# Fitting a minibinder to a 2'-5' RNA ligase

A tyrosine in a surface loop is the landmark of this site on a 2'-5' RNA ligase from candidate-phyla bacteria. Its broad ring offers nonpolar surface to a partner, here an 88-residue helical minibinder.

Target sequence: MPLLETINMSVDGLDFGKYENLISELKVIAGNQYYYPFEKLHMTLLPYIKLEYSDKIISAEIENILLKYKISFEVICADFRNYSTLQILAKPSFNLAQLRQELRDFINPKKEDWTLYTNNFEEIGHINVMRYKEIPSIELLRKGFEKVDKNFGVIIPQKVEIIKLSSRTLAPGKFTVEKTIKLNT

Starting binder: LTEEEAAKEIKKIAEEMLDDDDGPKIDGKLFTALKKHMKAIGKSEKAQKAIANKKVKELSLGEKQSAFDFLFDHPKQAPALLAEFLKR

Here is the predicted structure of the unmutated complex.
């Protein structure tokens, strides 16, 4: 069974004007890259997962788990260690590590190691803002980011999406939304 | 191996990871891909050892995954990734 499913959160509430300013600065520094348009922004809950349940059972249980949490985030910094993307990091108001673990426990009841492909930041949300077509100068990106206003507002996700990638490639637009779960608060 | 042949092998390794039910060890896949590319461009055993002994072992799982994802999408840019890999 391929590891092609991902569970993503929307980034509703992220400040559009400040995001546009960030992207404008990044374009000056890094040139010809893929810059995520505002409407394509997402926060990954679990990447590279294996879903073995029926769609109805999976959606219902994921929704039940999500309803236990009052979900919000605030951007705090950027992460420059990723070799394929520039990410901004968002501090949750809730126990994100616990939410991720509950989701893993449901999806991977046999405790197989494939769910360890998530990033190392169980307690932090991440939002890809730029995907590399060529490796930029990390030093220049870091210096440019120091000048950016990091108060992007409070992110209160309105939906969670279960998506299936067409392949391992992470290029935007090569996926299908299999299910959308609305968050009511 | 030519640069193009090495790039095709990197894509093959990544596709095998997606189909492998016992979950591939990302360290081994990334290490193998880097060695094949280094060998294809004539890099010596010393260069291969430097990558294997220092950088692959030092990377977090997320760093390894993102490096492999970049190689999957941009296999011809493996030299640029290797340079950045060693720089950090």

At the start, binder residues L59, E63, S66, A67, L81, F85 and R88 surrounded that tyrosine, the target's Y83. Nearby, the binder's F70 lay between target S84 and the loop spanning Y132 to I135.

All structures and effects here came from comparing computer predictions, with nothing measured. Each variant was built on and compared with the best design so far, called the template. Substitutions always refer to the binder.

## 1. F31->H and N53->D

With F31->H in helix 2 and N53->D in helix 3, the variant came out far behind in the prediction. Neither original residue had steady contact with the target, yet the binder could no longer be placed reliably. Losing a phenylalanine may have disturbed its own fold.

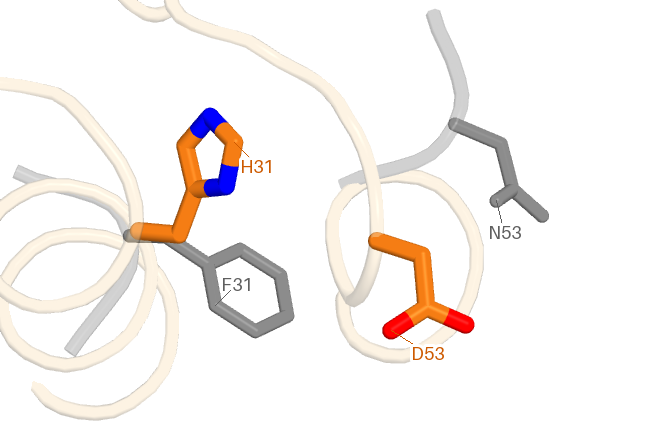
F31->H and N53->D overlaid on the template's pose, with old side chains gray, new ones orange and no target residue (blue elsewhere) close enough to draw. In every panel, a dashed line is a polar contact in that particular model; the description keeps to bonds found in a majority of the models.

## 2. P24->S and E63->M

Pairing P24->S in a loop with E63->M in helix 4 sharply decreased predicted affinity. E63 had rested against target R81 and Y83, whereas the variant had no dependable placement. Methionine removed a negative charge beside an arginine, and serine may have loosened the loop.

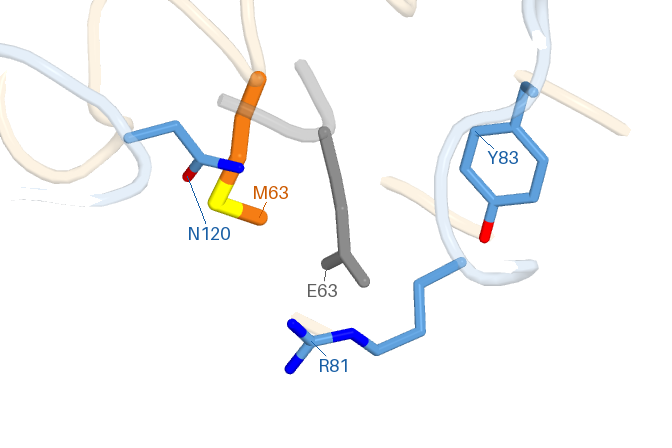
E63->M beside target R81, Y83 and N120.

## 3. D21->Q and E84->K

The loop substitution D21->Q, together with E84->K in helix 5, fell far behind in the prediction. D21 had formed a salt bridge with target K50 and a hydrogen bond to the M1 backbone, while E84 touched target I135. With both acids gone, the binding mode became uncertain.

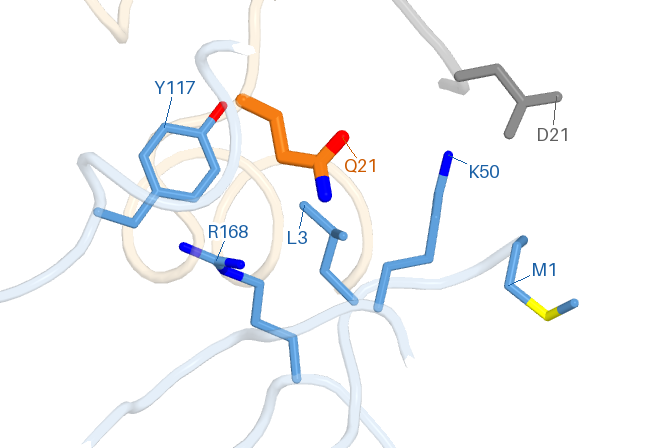
D21->Q overlaid on the template's pose, near target M1, K50 and R168.

## 4. K55->M and A78->L

After K55->M in helix 3 and A78->L in helix 5, predicted affinity increased, and this variant became the template. Neither position steadily touched the target before or after. Elsewhere, binder E84 gained contact with target S137 and I138, including a backbone hydrogen bond, while hydrogen bonds to target M1 and N120 disappeared. The new nonpolar side chains may have acted indirectly, by adjusting helix packing.

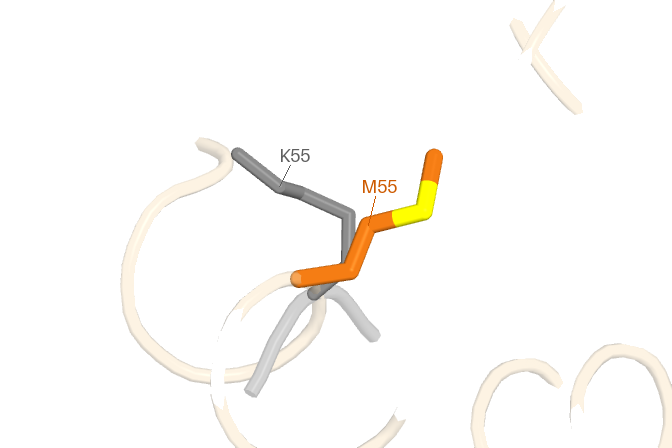
K55->M, with no target residue near enough to show.

## 5. D19->I and A50->K

The variant carrying D19->I in helix 1 and A50->K in helix 3 came out ahead in the prediction, and both substitutions were kept. Aspartate had only grazed target P2, but isoleucine settled against it, a reasonable match for proline's nonpolar ring. Binder position 50 stayed off the interface, although its contribution cannot be excluded.

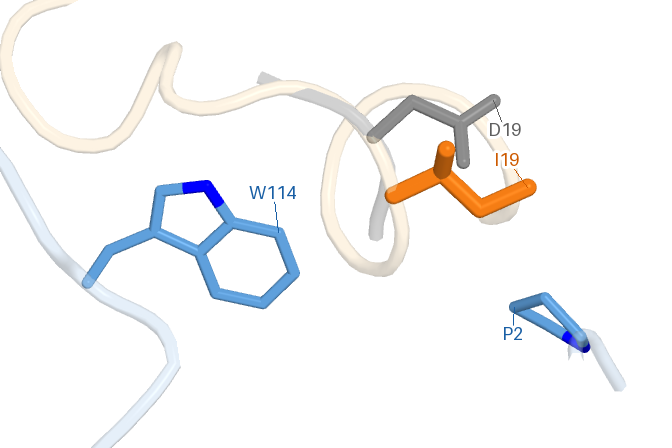
D19->I with target P2 and W114.

## 6. H37->M and A67->M

Introducing H37->M in helix 2 and A67->M in helix 4 increased predicted affinity, giving a new template. Position 37 made no lasting target contact in either form. Position 67 remained against target Y83, where the longer, flexible methionine plausibly covered the ring better. Binder S66 also gained a hydrogen bond to target N82, though Q77 and R88 each lost hydrogen bonding. Neither substitution was tested alone.

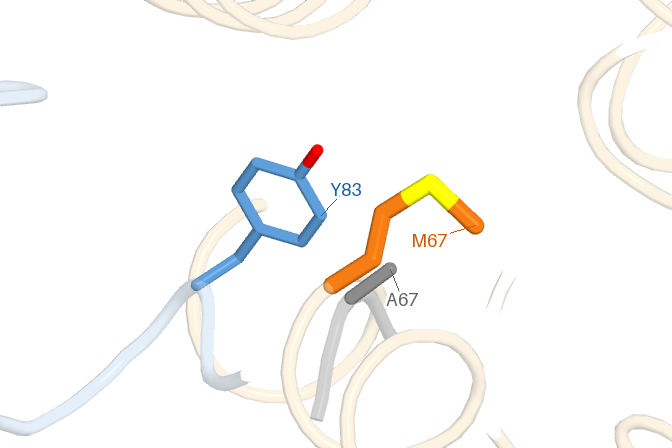
A67->M next to target Y83.

## 7. D69->E and F70->K

The helix 4 substitutions D69->E and F70->K put the variant far behind in the prediction, with no trustworthy docking. D69 had formed a salt bridge with target R168, and F70 had nestled among target Y83, S84 and residues 132 to 135. Lysine probably replaced that ring poorly, and the longer glutamate may have misaligned the salt bridge.

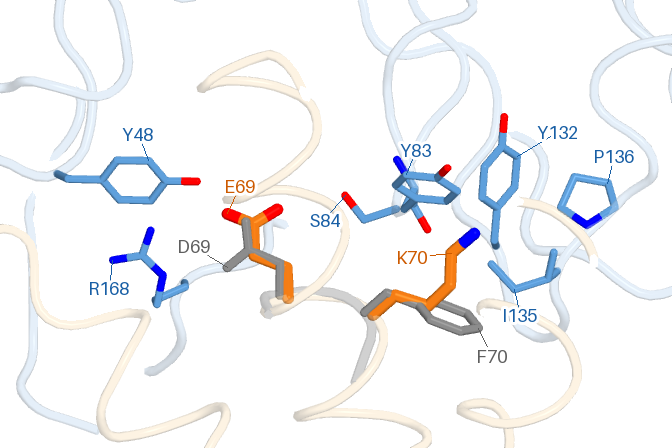
F70->K and D69->E overlaid on the template's pose, with target Y83, Y132, I135 and R168.

## 8. G62->A and A80->P

With G62->A in helix 4 and A80->P in helix 5, predicted affinity dropped steeply. G62 had only brushed target R81 and N120, as A80 had I135, and the new complex was too uncertain to interpret. Proline may have disrupted its helix, or the added methyl at 62 may have crowded the interface.

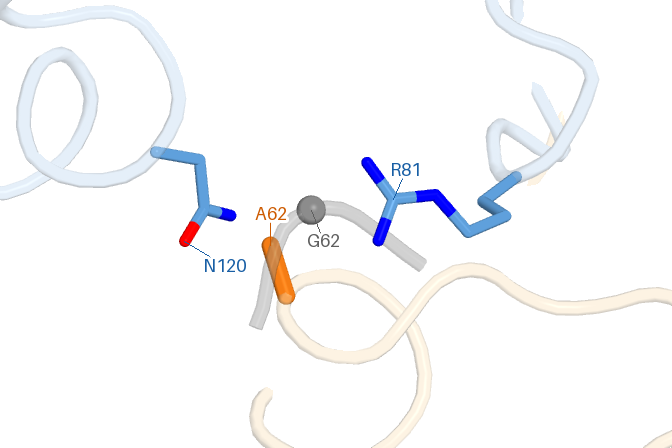
G62->A overlaid on the template's pose, near target R81 and N120.

## 9. L61->V and F70->W

Combining L61->V and F70->W in helix 4 left the variant behind in the prediction. Valine gave up a faint contact with target N120. Tryptophan kept most of phenylalanine's neighbors and hydrogen-bonded to the target's Y132 backbone, but binder H74 lost its own bond there. The larger ring seemed to fit, perhaps at a cost to its surroundings.

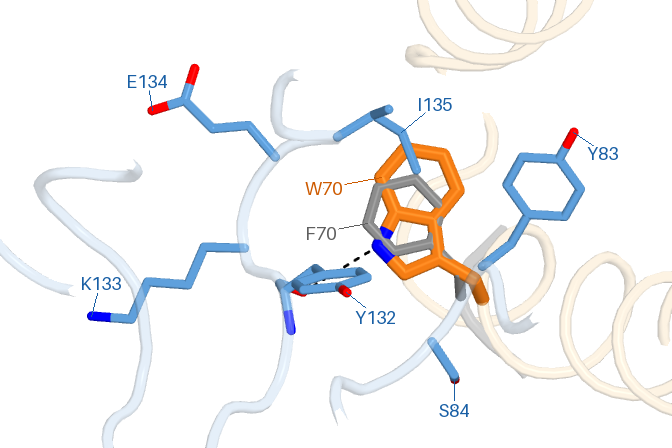
F70->W among target Y83, S84 and Y132 to I135.

## 10. S60->D and S66->Y

S60->D in a loop and S66->Y in helix 4 brought a large decrease in predicted affinity, despite a new salt bridge from D60 to target R81. Tyrosine reached target Q87 and F121 but gave up serine's hydrogen bonds to N82 and the Y83 backbone. Binder L59 and E63 also lost touch with Y83, suggesting that the bulky ring pried this region apart.

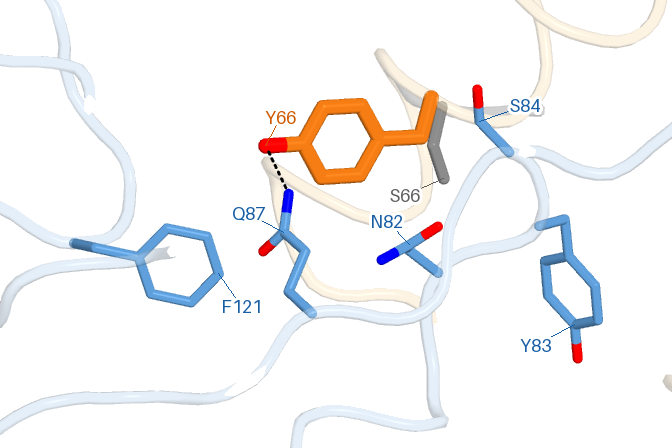
S66->Y with target N82, Y83, S84, Q87 and F121.

## 11. F70->S and E84->Y

Carrying F70->S in helix 4 and E84->Y in helix 5, this variant finished far behind in the prediction, and the binder shifted. Serine hydrogen-bonded to the target's Y83 backbone but no longer reached residues 132 to 135. Tyrosine traded the bond to the target's I138 backbone for one to F80. The new bonds apparently could not replace the original fit.

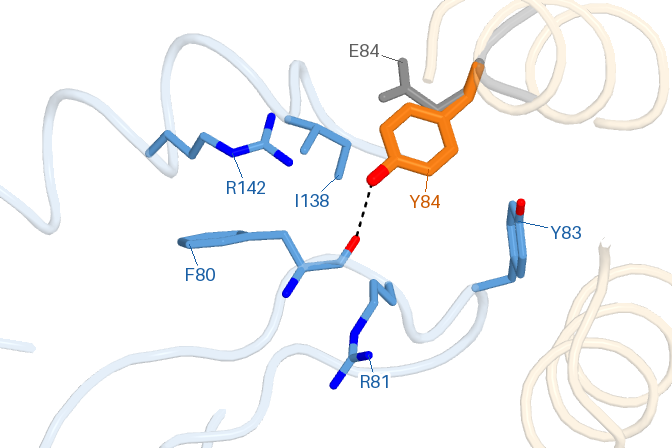
E84->Y near target F80, Y83 and I138, with the old binder overlaid on the new pose.

## 12. I19->L and E63->P

When I19->L in helix 1 accompanied E63->P in helix 4, predicted affinity decreased greatly and no convincing complex emerged. In the template, I19 now lay against target M1, and E63 against R81 and Y83. Proline is the likelier cause, since it cannot donate a helical backbone hydrogen bond.

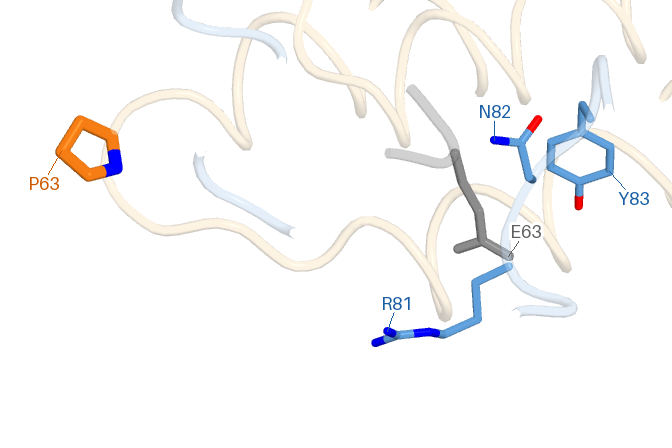
E63->P overlaid on the template's pose, beside target R81, N82 and Y83.

## 13. M67->Q and E84->G

M67->Q in helix 4 and E84->G in helix 5 came out far behind in the prediction, leaving the binder's position unresolved. Glutamine made the partner of target Y83 more polar. Glycine removed the side chain that met target I135, S137 and I138, and may also have weakened the helix.

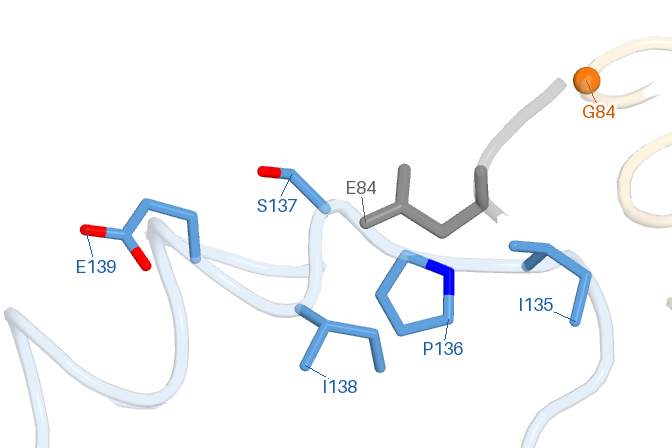
E84->G overlaid on the template's pose, along target I135 to E139.

## 14. I19->D and D21->E

Reverting with I19->D in helix 1 while adding D21->E in the following loop left predicted affinity about unchanged. Aspartate 19 scarcely reached target M1. D21 had sat near the like-charged target D113, whereas glutamate formed a salt bridge with target K50 and touched L116. Binder D69 lost its bridge to target R168, so gains and losses may have cancelled. The template was retained.

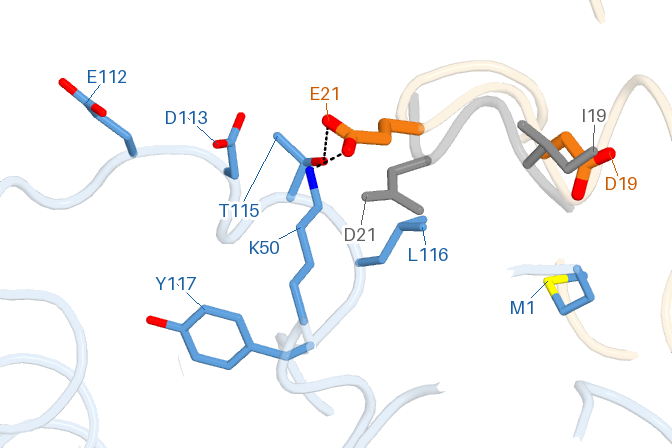
D21->E and I19->D with target M1, K50, D113 and L116.

## 15. I19->L and L81->Q

With I19->L in helix 1 and L81->Q in helix 5, predicted affinity decreased. Leucine 19 kept contact with target M1 and added P2. Glutamine still lay against target Y83 and I135, but its amide probably suited those nonpolar surfaces less well. Binder F70 also lost contact with Y83.

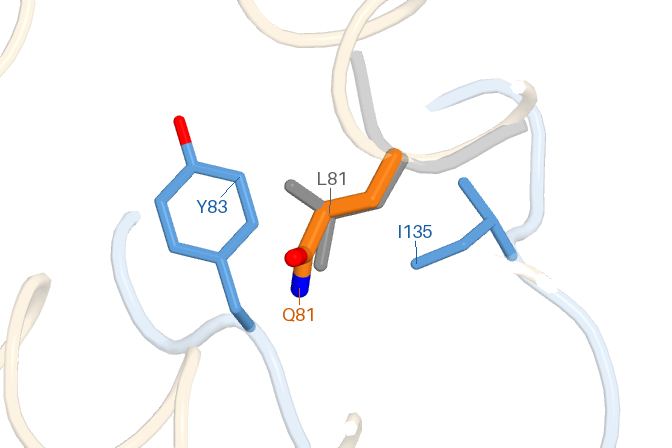
L81->Q with target Y83 and I135.

## 16. D21->G and M67->E

The loop substitution D21->G and helix 4's M67->E landed far behind in the prediction, without a reliable binding geometry. Glycine removed the charge near target D113 but may have made the loop too flexible. Glutamate put a charge where methionine had met target Y83, probably a poor exchange.

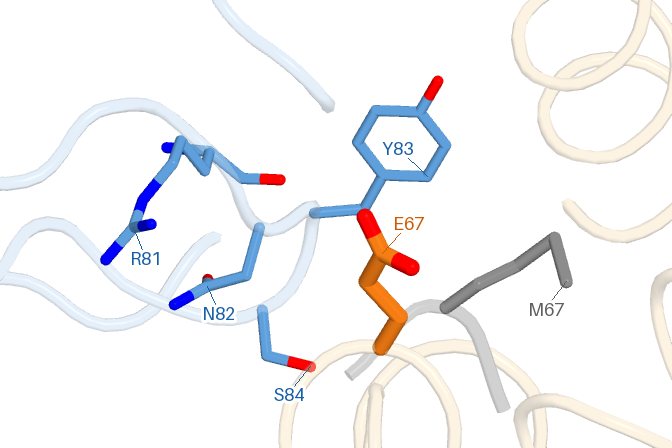
M67->E near target R81, N82, Y83 and S84.

## What this target wants

The best design was variant 6, far ahead of the start in the prediction. It carried D19->I, H37->M, A50->K, K55->M, A67->M and A78->L.

Final binder: LTEEEAAKEIKKIAEEMLIDDDGPKIDGKLFTALKKMMKAIGKSEKAQKKIANKMVKELSLGEKQSMFDFLFDHPKQLPALLAEFLKR

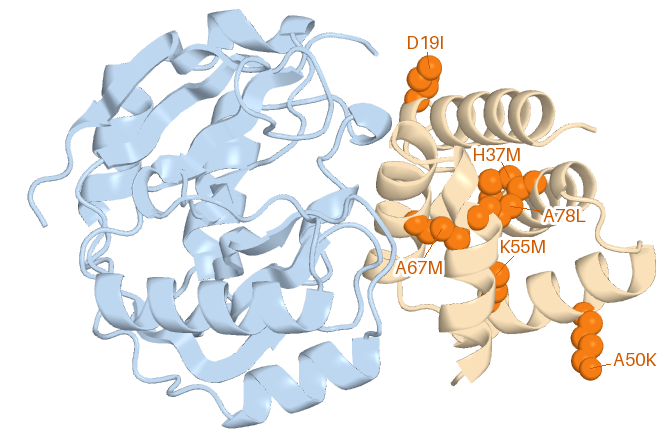
The final complex, with the target pale blue, the binder pale orange and side chains that differ from the start as orange spheres.

The predictions favor a binder whose helices 4 and 5 enclose target Y83 and I135 with nonpolar side chains: methionine at 67, phenylalanine at 70 and leucine at 81. They also favor a small hydrogen-bonding serine at 66. Acids complete the interface, with binder E63 beside target R81, D69 paired with target R168, and E84 bonded to the target's I138 backbone. Positions 19 and 21 appear more negotiable.

Because substitutions came in pairs, these individual preferences remain inferences. Taken together, the predictions argue against polar or charged replacements at 67, 70 and 81, extra bulk at 66 or 70, removal of the acids at 63 and 84, and proline at 63 or 80 in the helices that face the target.